User: This minibinder is designed against ClpS, the ATP-dependent Clp protease adapter protein from Mycobacteriales. How does it sit?

Target: MGLCNTNLTLSAAQATPEAVEYTEILEAEDRPWVTVVWDDPVNLMHYVTYIFQKLFGYSKAKATELMLQVHNEGKAVVSSGSRDKMEHDVRRLHAAGLWATMQRDD

Starting design: SFLSAFERHRAELFEAWQEVSGEYQAMVRAGASFEEVRAIIDAHIAAEPDPTKRVVYESILVEKQDEFEERNQ

A model of the two together, with the target as the first chain:
Amino acid sequence: MGLCNTNLTLSAAQATPEAVEYTEILEAEDRPWVTVVWDDPVNLMHYVTYIFQKLFGYSKAKATELMLQVHNEGKAVVSSGSRDKMEHDVRRLHAAGLWATMQRDD
Amino acid sequence: SFLSAFERHRAELFEAWQEVSGEYQAMVRAGASFEEVRAIIDAHIAAEPDPTKRVVYESILVEKQDEFEERNQ
Repeated sequence: MGLCNTNLTLSAAQATPEAVEYTEILEAEDRPWVTVVWDDPVNLMHYVTYIFQKLFGYSKAKATELMLQVHNEGKAVVSSGSRDKMEHDVRRLHAAGLWATMQRDD
Repeated sequence: SFLSAFERHRAELFEAWQEVSGEYQAMVRAGASFEEVRAIIDAHIAAEPDPTKRVVYESILVEKQDEFEERNQ
């Protein structure tokens, strides 16, 4: 998250009003994108925890925290960065059987 | 559609998980040691050409190793 700078103006389904600080719209730097993993009916909690460790290099404790957030809150942000990096992360999660989307960080 | 393909893929991974987990559970009920169970899971990993299914089997091994270590502490 700290290395990914914000870029605006891709007209995805952003909830933010257009009254956002206008000057940042024109910086042309991509706003950070995030990968969101969603809860699903087939919930193999230990598997999800392992996938988070394997794909993102999280400690077991951090991966468990994110997995519990998915389970208890329905979703968790598991990665952030450039659009291309998040597209890659979403593809890897789908290949692992986890439902994931990406969006601009609000 | 993508959702249909994703769900089919997920079902394939779940079936792979069920097969190995069922074999492991049957072995444990029959009194197999962890080393015997590990050998079977390792054989499934070694024989599996699909790298995604190998990751599924690896997750089972990690789960079962954690369970074994808890019992022996």

Reply: It uses its first and third helices. On the first, binder Phe2, Leu3, Phe6, His9 and Leu13 cover the target's stretch from His94 to Trp99, while Arg10, Phe14 and Trp17 meet the target loop carrying Asp40 and Leu44. The third lies along target His46, Tyr47, Tyr50, Lys54 and Lys60. All structures and binding outcomes here are predictions, with no measurements behind them.

User: Binder Ser59, in helix 3, rests against target Tyr47 and Tyr50. Should I worry that S59Q might wreck binding?

Reply: Binding is predicted to worsen. The variant has no reliable placement, but glutamine may be too long to fit beside those rings.

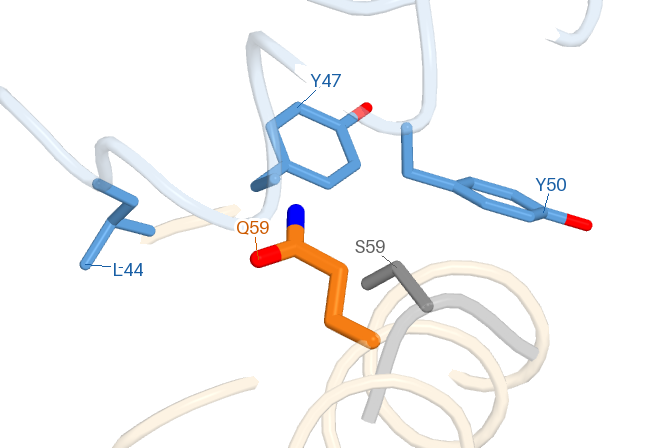
S59Q overlaid on the earlier pose, with the old side chain gray, the new one orange, and target Leu44, Tyr47 and Tyr50 blue. The close-ups each come from a single predicted structure, whose polar contacts are dashed; the text goes by what most predictions agree on, which may be fewer bonds.

User: Binder Val62 also touches target Tyr50. Would you expect V62A to loosen the hold?

Reply: Yes, the predicted hold loosens greatly, and the docking becomes uncertain. Alanine is probably too short to reach the ring.

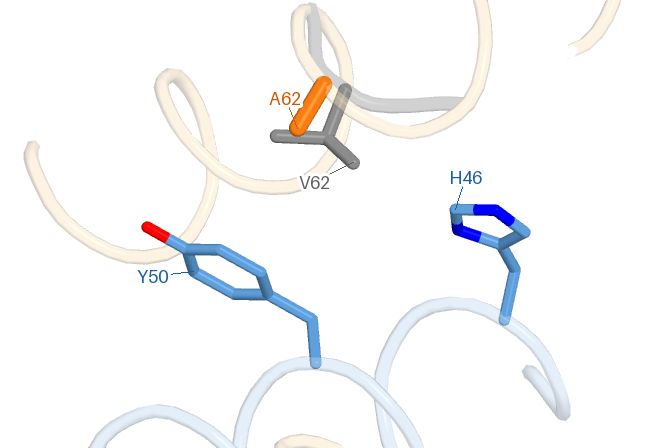
V62A overlaid on the earlier pose, beside target His46 and Tyr50.

User: Binder Trp17, in helix 1, meets target Leu44. Does W17Y weaken binding?

Reply: No, predicted binding is much stronger. Tyrosine keeps the Leu44 contact, and its smaller ring may fit the loop more comfortably, though the contacts alone don't explain the gain. W17Y is carried forward.

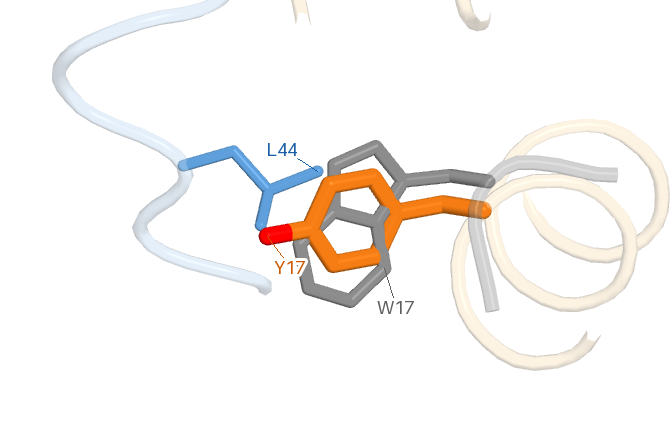
W17Y beside target Leu44.

User: Binder Glu63, in helix 3, lies against target His46. Does E63H bind more tightly than the best design so far?

Reply: No; computed binding is far weaker. The new histidine still touches His46, but binder Thr52 loses a contact with target Ala95. An acidic side chain may be the better partner for His46.

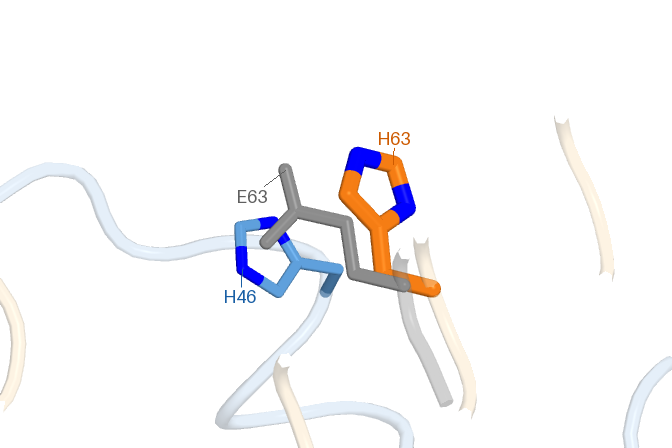
E63H beside target His46.

User: Binder Ile40, in helix 2, has no steady contact with the target. Should I be worried about I40T?

Reply: No, it seems to leave predicted binding alone. Threonine also stays off the interface, which probably explains this, although binder Leu3 regains contact with target Trp99. Ile40 stays.

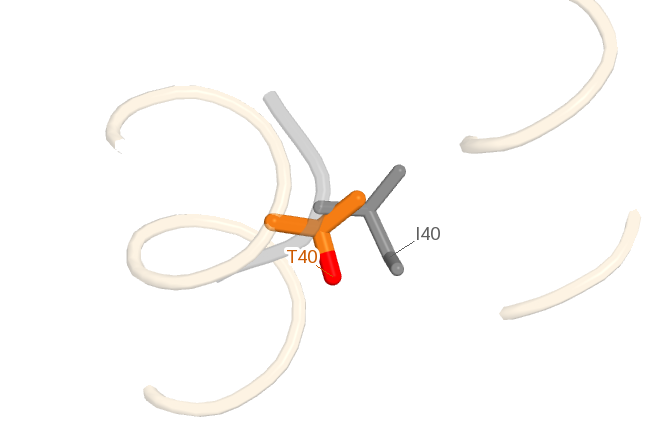
I40T, with no target residue close enough to draw.

User: Binder Phe6 nestles among target His94, Gly97, Leu98 and Trp99. Would F6Y loosen the hold?

Reply: Yes, the modelled hold is far looser, with no dependable pose. This niche may have trouble accommodating an added polar hydroxyl.

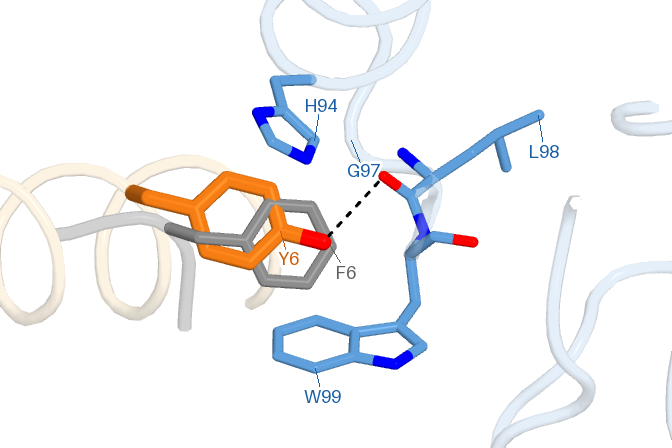
F6Y among target His94, Gly97, Leu98 and Trp99.

User: Does F6M, replacing the same ring in that niche, weaken binding?

Reply: Yes, the prediction is much weaker, and the placement is unclear. Methionine is hydrophobic but flexible, so the flat ring's shape probably matters too.

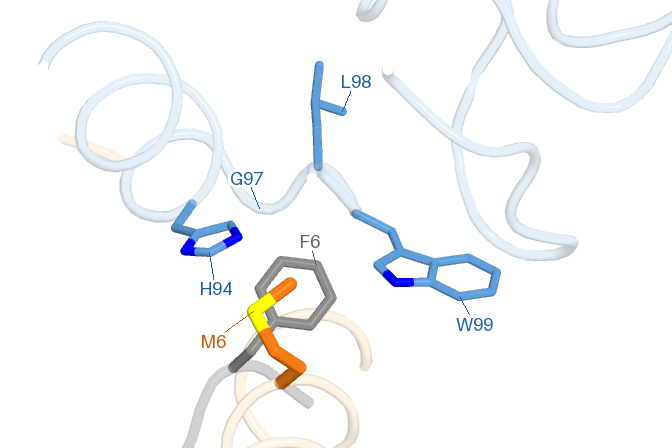
F6M among target His94, Gly97, Leu98 and Trp99.

User: Binder Leu13, in helix 1, sits against target Ala96. Does L13F bind more tightly than the best design so far?

Reply: No; binding is expected to be far weaker. No trustworthy arrangement emerges, but a bulky ring may crowd a spot that suits leucine.

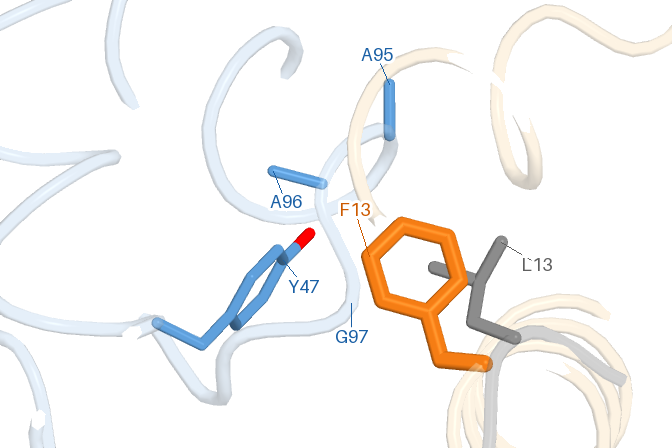
L13F near target Tyr47, Ala95, Ala96 and Gly97.

User: Binder Thr52, in helix 3, touches target Ala95. I'm worried T52S might wreck binding. Should I be?

Reply: No, it is predicted to enhance binding greatly. Ser52 hydrogen-bonds to the Ala95 backbone, and binder Glu63 gains a hydrogen bond to target His46. Losing the methyl group may let the hydroxyl turn toward the backbone. T52S is kept alongside W17Y.

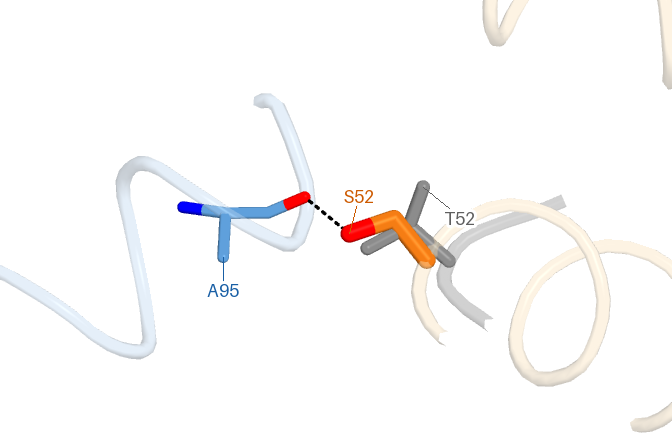
T52S beside target Ala95.

User: Binder Arg10 forms a salt bridge with target Asp40 and touches Val42 in the same loop. Would you expect R10P to loosen the hold?

Reply: Yes, the predicted hold loosens sharply, leaving the pose in doubt. Proline cannot form that salt bridge and probably distorts helix 1 as well.

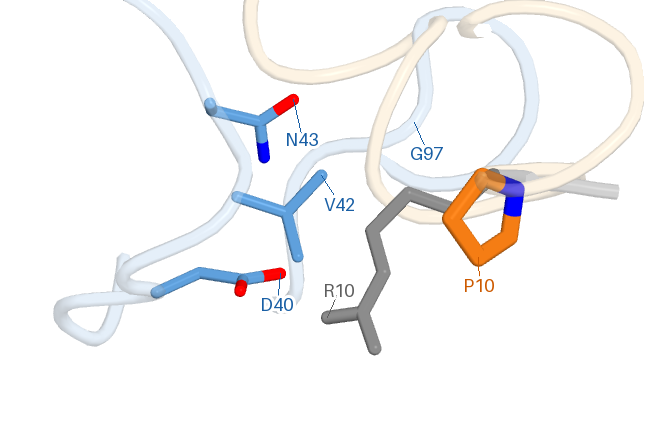
R10P overlaid on the earlier pose, near target Asp40, Val42, Asn43 and Gly97.

User: Binder Glu58, in helix 3, hydrogen-bonds to target Tyr50 and forms a salt bridge with target Lys54. Does E58W weaken binding?

Reply: Yes, computed binding falls steeply, and the binder cannot be placed with confidence. Tryptophan adds bulk and removes the carboxylate that likely secures both partners.

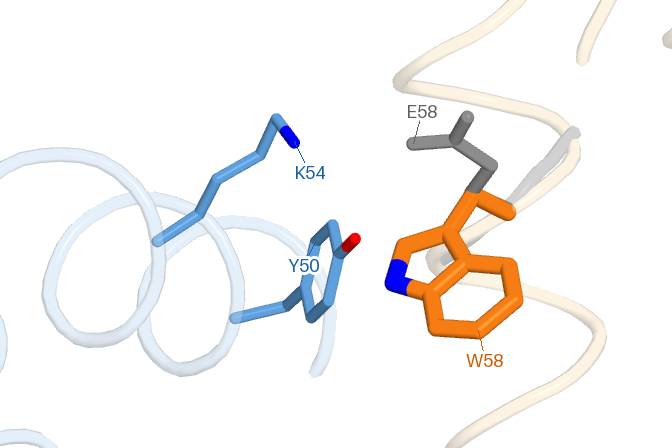
E58W overlaid on the earlier pose, beside target Tyr50 and Lys54.

User: Back to binder Val62, against target Tyr50. Does V62D bind more tightly than the best design so far?

Reply: No, predicted binding is essentially unchanged. Asp62 keeps the Tyr50 contact and hydrogen-bonds to target His46, while binder Glu63 now bonds to His46 through a backbone contact instead. Together with the alanine round, this suggests that reach matters more than hydrophobicity here. Val62 stays.

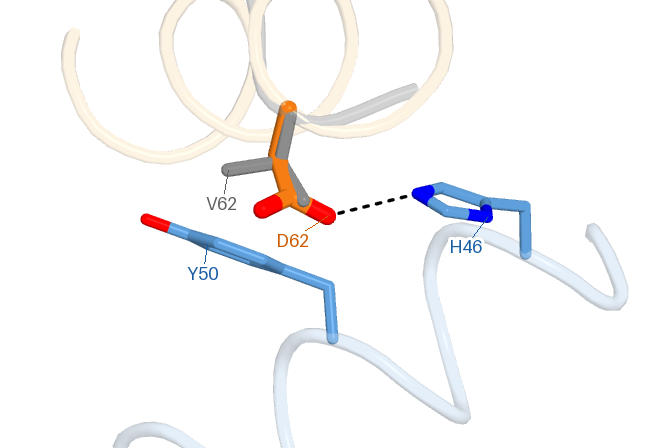
V62D beside target His46 and Tyr50.

User: Binder Glu19, in helix 1, makes no lasting target contact. Is E19R cause for worry?

Reply: No, modelled binding stays about the same. Arginine doesn't engage the target either, which is probably why the charge reversal is tolerated. Glu19 stays.

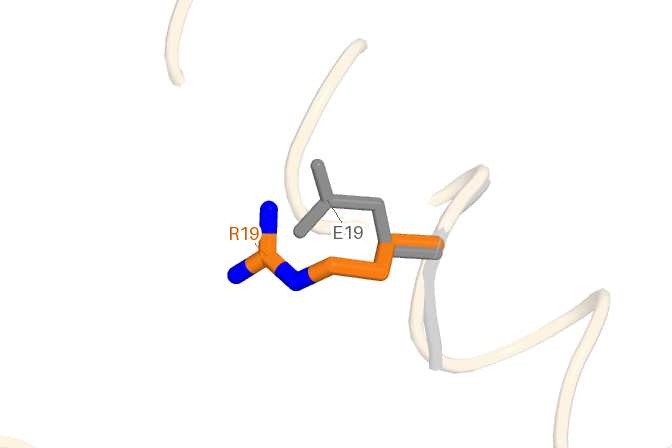
E19R, with no target residue close enough to draw.

User: Would E58L loosen the hold, given binder Glu58's links to target Tyr50 and Lys54?

Reply: Yes, the computed hold is far looser. Leucine only grazes Tyr50, and the hydrogen bond and salt bridge are gone. As with tryptophan, the missing carboxylate is the likely cause.

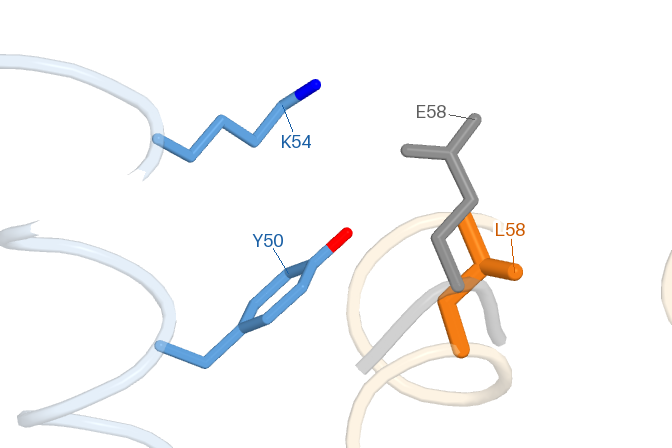
E58L beside target Tyr50 and Lys54.

User: Binder Tyr24, in helix 1, has no consistent contact with the target. Does Y24I weaken binding?

Reply: No, it strengthens predicted binding. Ile24 also stays off the interface, and binder Glu63 loses its hydrogen bond to target His46, so the contacts don't explain the gain. Y24I is carried forward with W17Y+T52S.

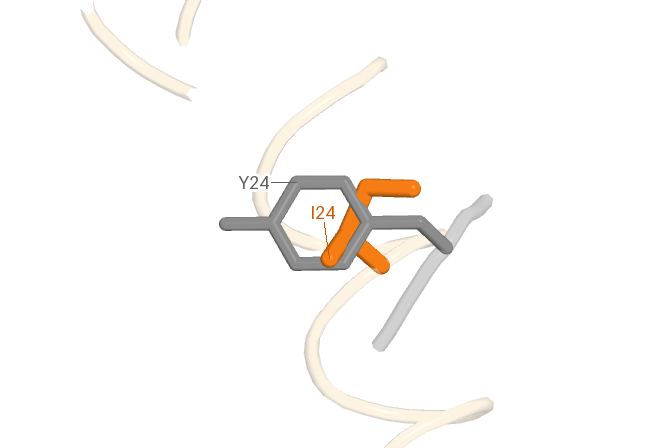
Y24I, with no target residue close enough to draw.

User: Binder Phe6 still meets target His94, Gly97, Leu98 and Trp99. Does F6R bind more tightly than the best design so far?

Reply: No; predicted binding is far weaker. Arg6 retains only His94. Binder Arg10 picks up target Gly97, while binder Glu58 stops leaning against target Tyr50. A charged, flexible chain seems a poor match for the niche.

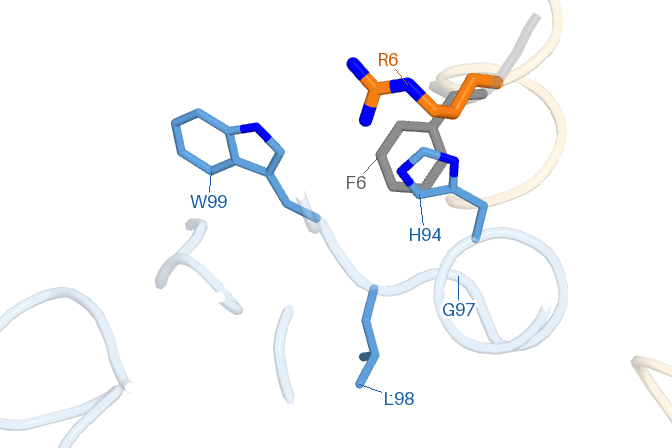
F6R among target His94, Gly97, Leu98 and Trp99.

User: With Phe6 in that same niche, should I worry about F6Y on the updated design?

Reply: Yes, binding is predicted to worsen greatly. Here tyrosine keeps the ring's contacts and adds hydrogen bonds to the backbone of target Gly97, Leu98 and Trp99, so the contacts don't account for the loss. Perhaps those bonds fail to repay the cost of stripping water from the hydroxyl.

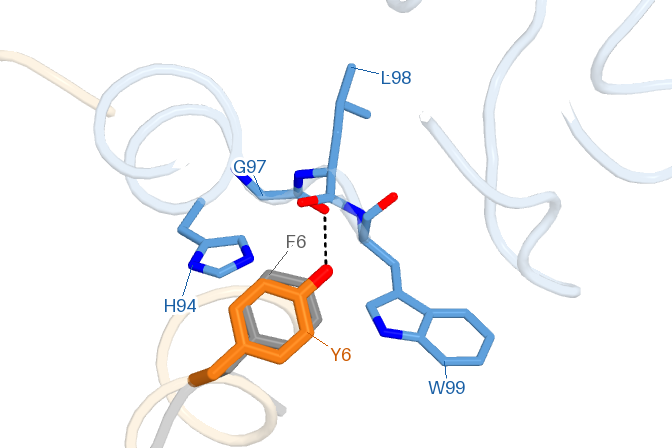
F6Y beside target His94, Gly97, Leu98 and Trp99.

User: Binder His9, in helix 1, touches target Ala95 and hydrogen-bonds to its backbone. Would you expect H9S to loosen the hold?

Reply: Yes, the modelled hold is much looser. Ser9 makes no steady target contact, though binder Arg10 gains one with target Gly97. Serine is probably too short to span the gap.

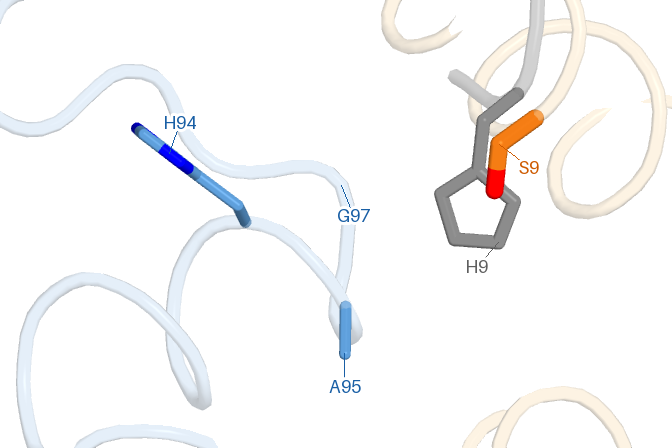
H9S near target His94, Ala95 and Gly97.

User: Does F6I, replacing the binder ring that meets target His94, Gly97, Leu98 and Trp99, weaken binding?

Reply: Yes, by a large predicted margin. Isoleucine reaches His94 and Trp99 but misses Gly97 and Leu98, while binder Arg10 gains contact with Gly97. A branched chain apparently cannot fill the niche as the ring does.

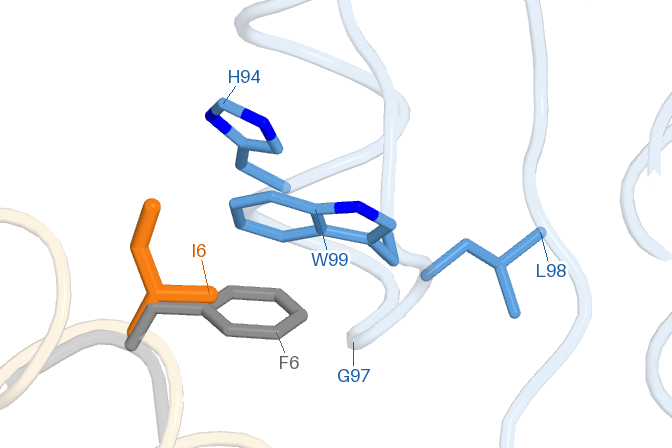
F6I among target His94, Gly97, Leu98 and Trp99.

User: Which design ranks best overall?

Reply: The one with the substitutions W17Y+Y24I+T52S. It is predicted to bind far better than the start, and its interface is modelled with confidence.

Final design: SFLSAFERHRAELFEAYQEVSGEIQAMVRAGASFEEVRAIIDAHIAAEPDPSKRVVYESILVEKQDEFEERNQ

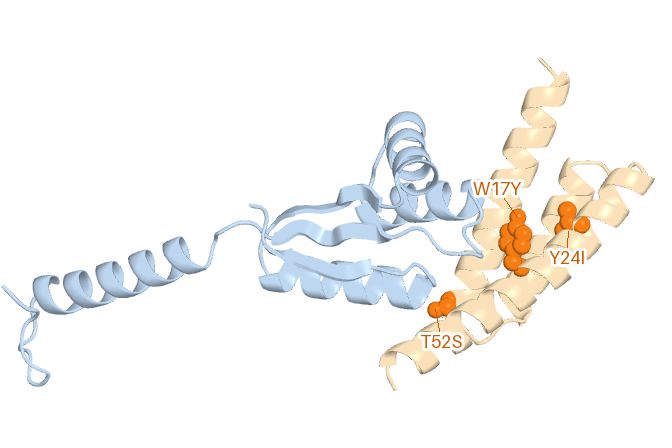
The whole final complex, with the target pale blue, the binder pale orange, and the side chains changed by W17Y+Y24I+T52S as orange spheres.

User: What does this target want from a binder?

Reply: On helix 1, the predictions favor phenylalanine at binder position 6, filling the niche formed by target His94, Gly97, Leu98 and Trp99. They also favor His9 reaching the backbone of target Ala95, Arg10 pairing with target Asp40, Leu13 against target Ala96, and tyrosine over tryptophan at 17, against target Leu44.

On helix 3, they favor a small hydrogen-bonding serine at 52 for target Ala95, Glu58's carboxylate for target Tyr50 and Lys54, compact Ser59 beside target Tyr47 and Tyr50, and glutamate over histidine at 63, by target His46. Position 62 accepts valine or aspartate, both of which reach Tyr50. Away from the interface, isoleucine is favored at 24 for unclear reasons, while E19R and I40T make little difference.

The predictions argue against replacing binder Phe6, even with tyrosine, adding bulk at 13 or 59, shortening 9 or 62, putting proline at 10, and trading the charge at 58 for a hydrophobic side chain.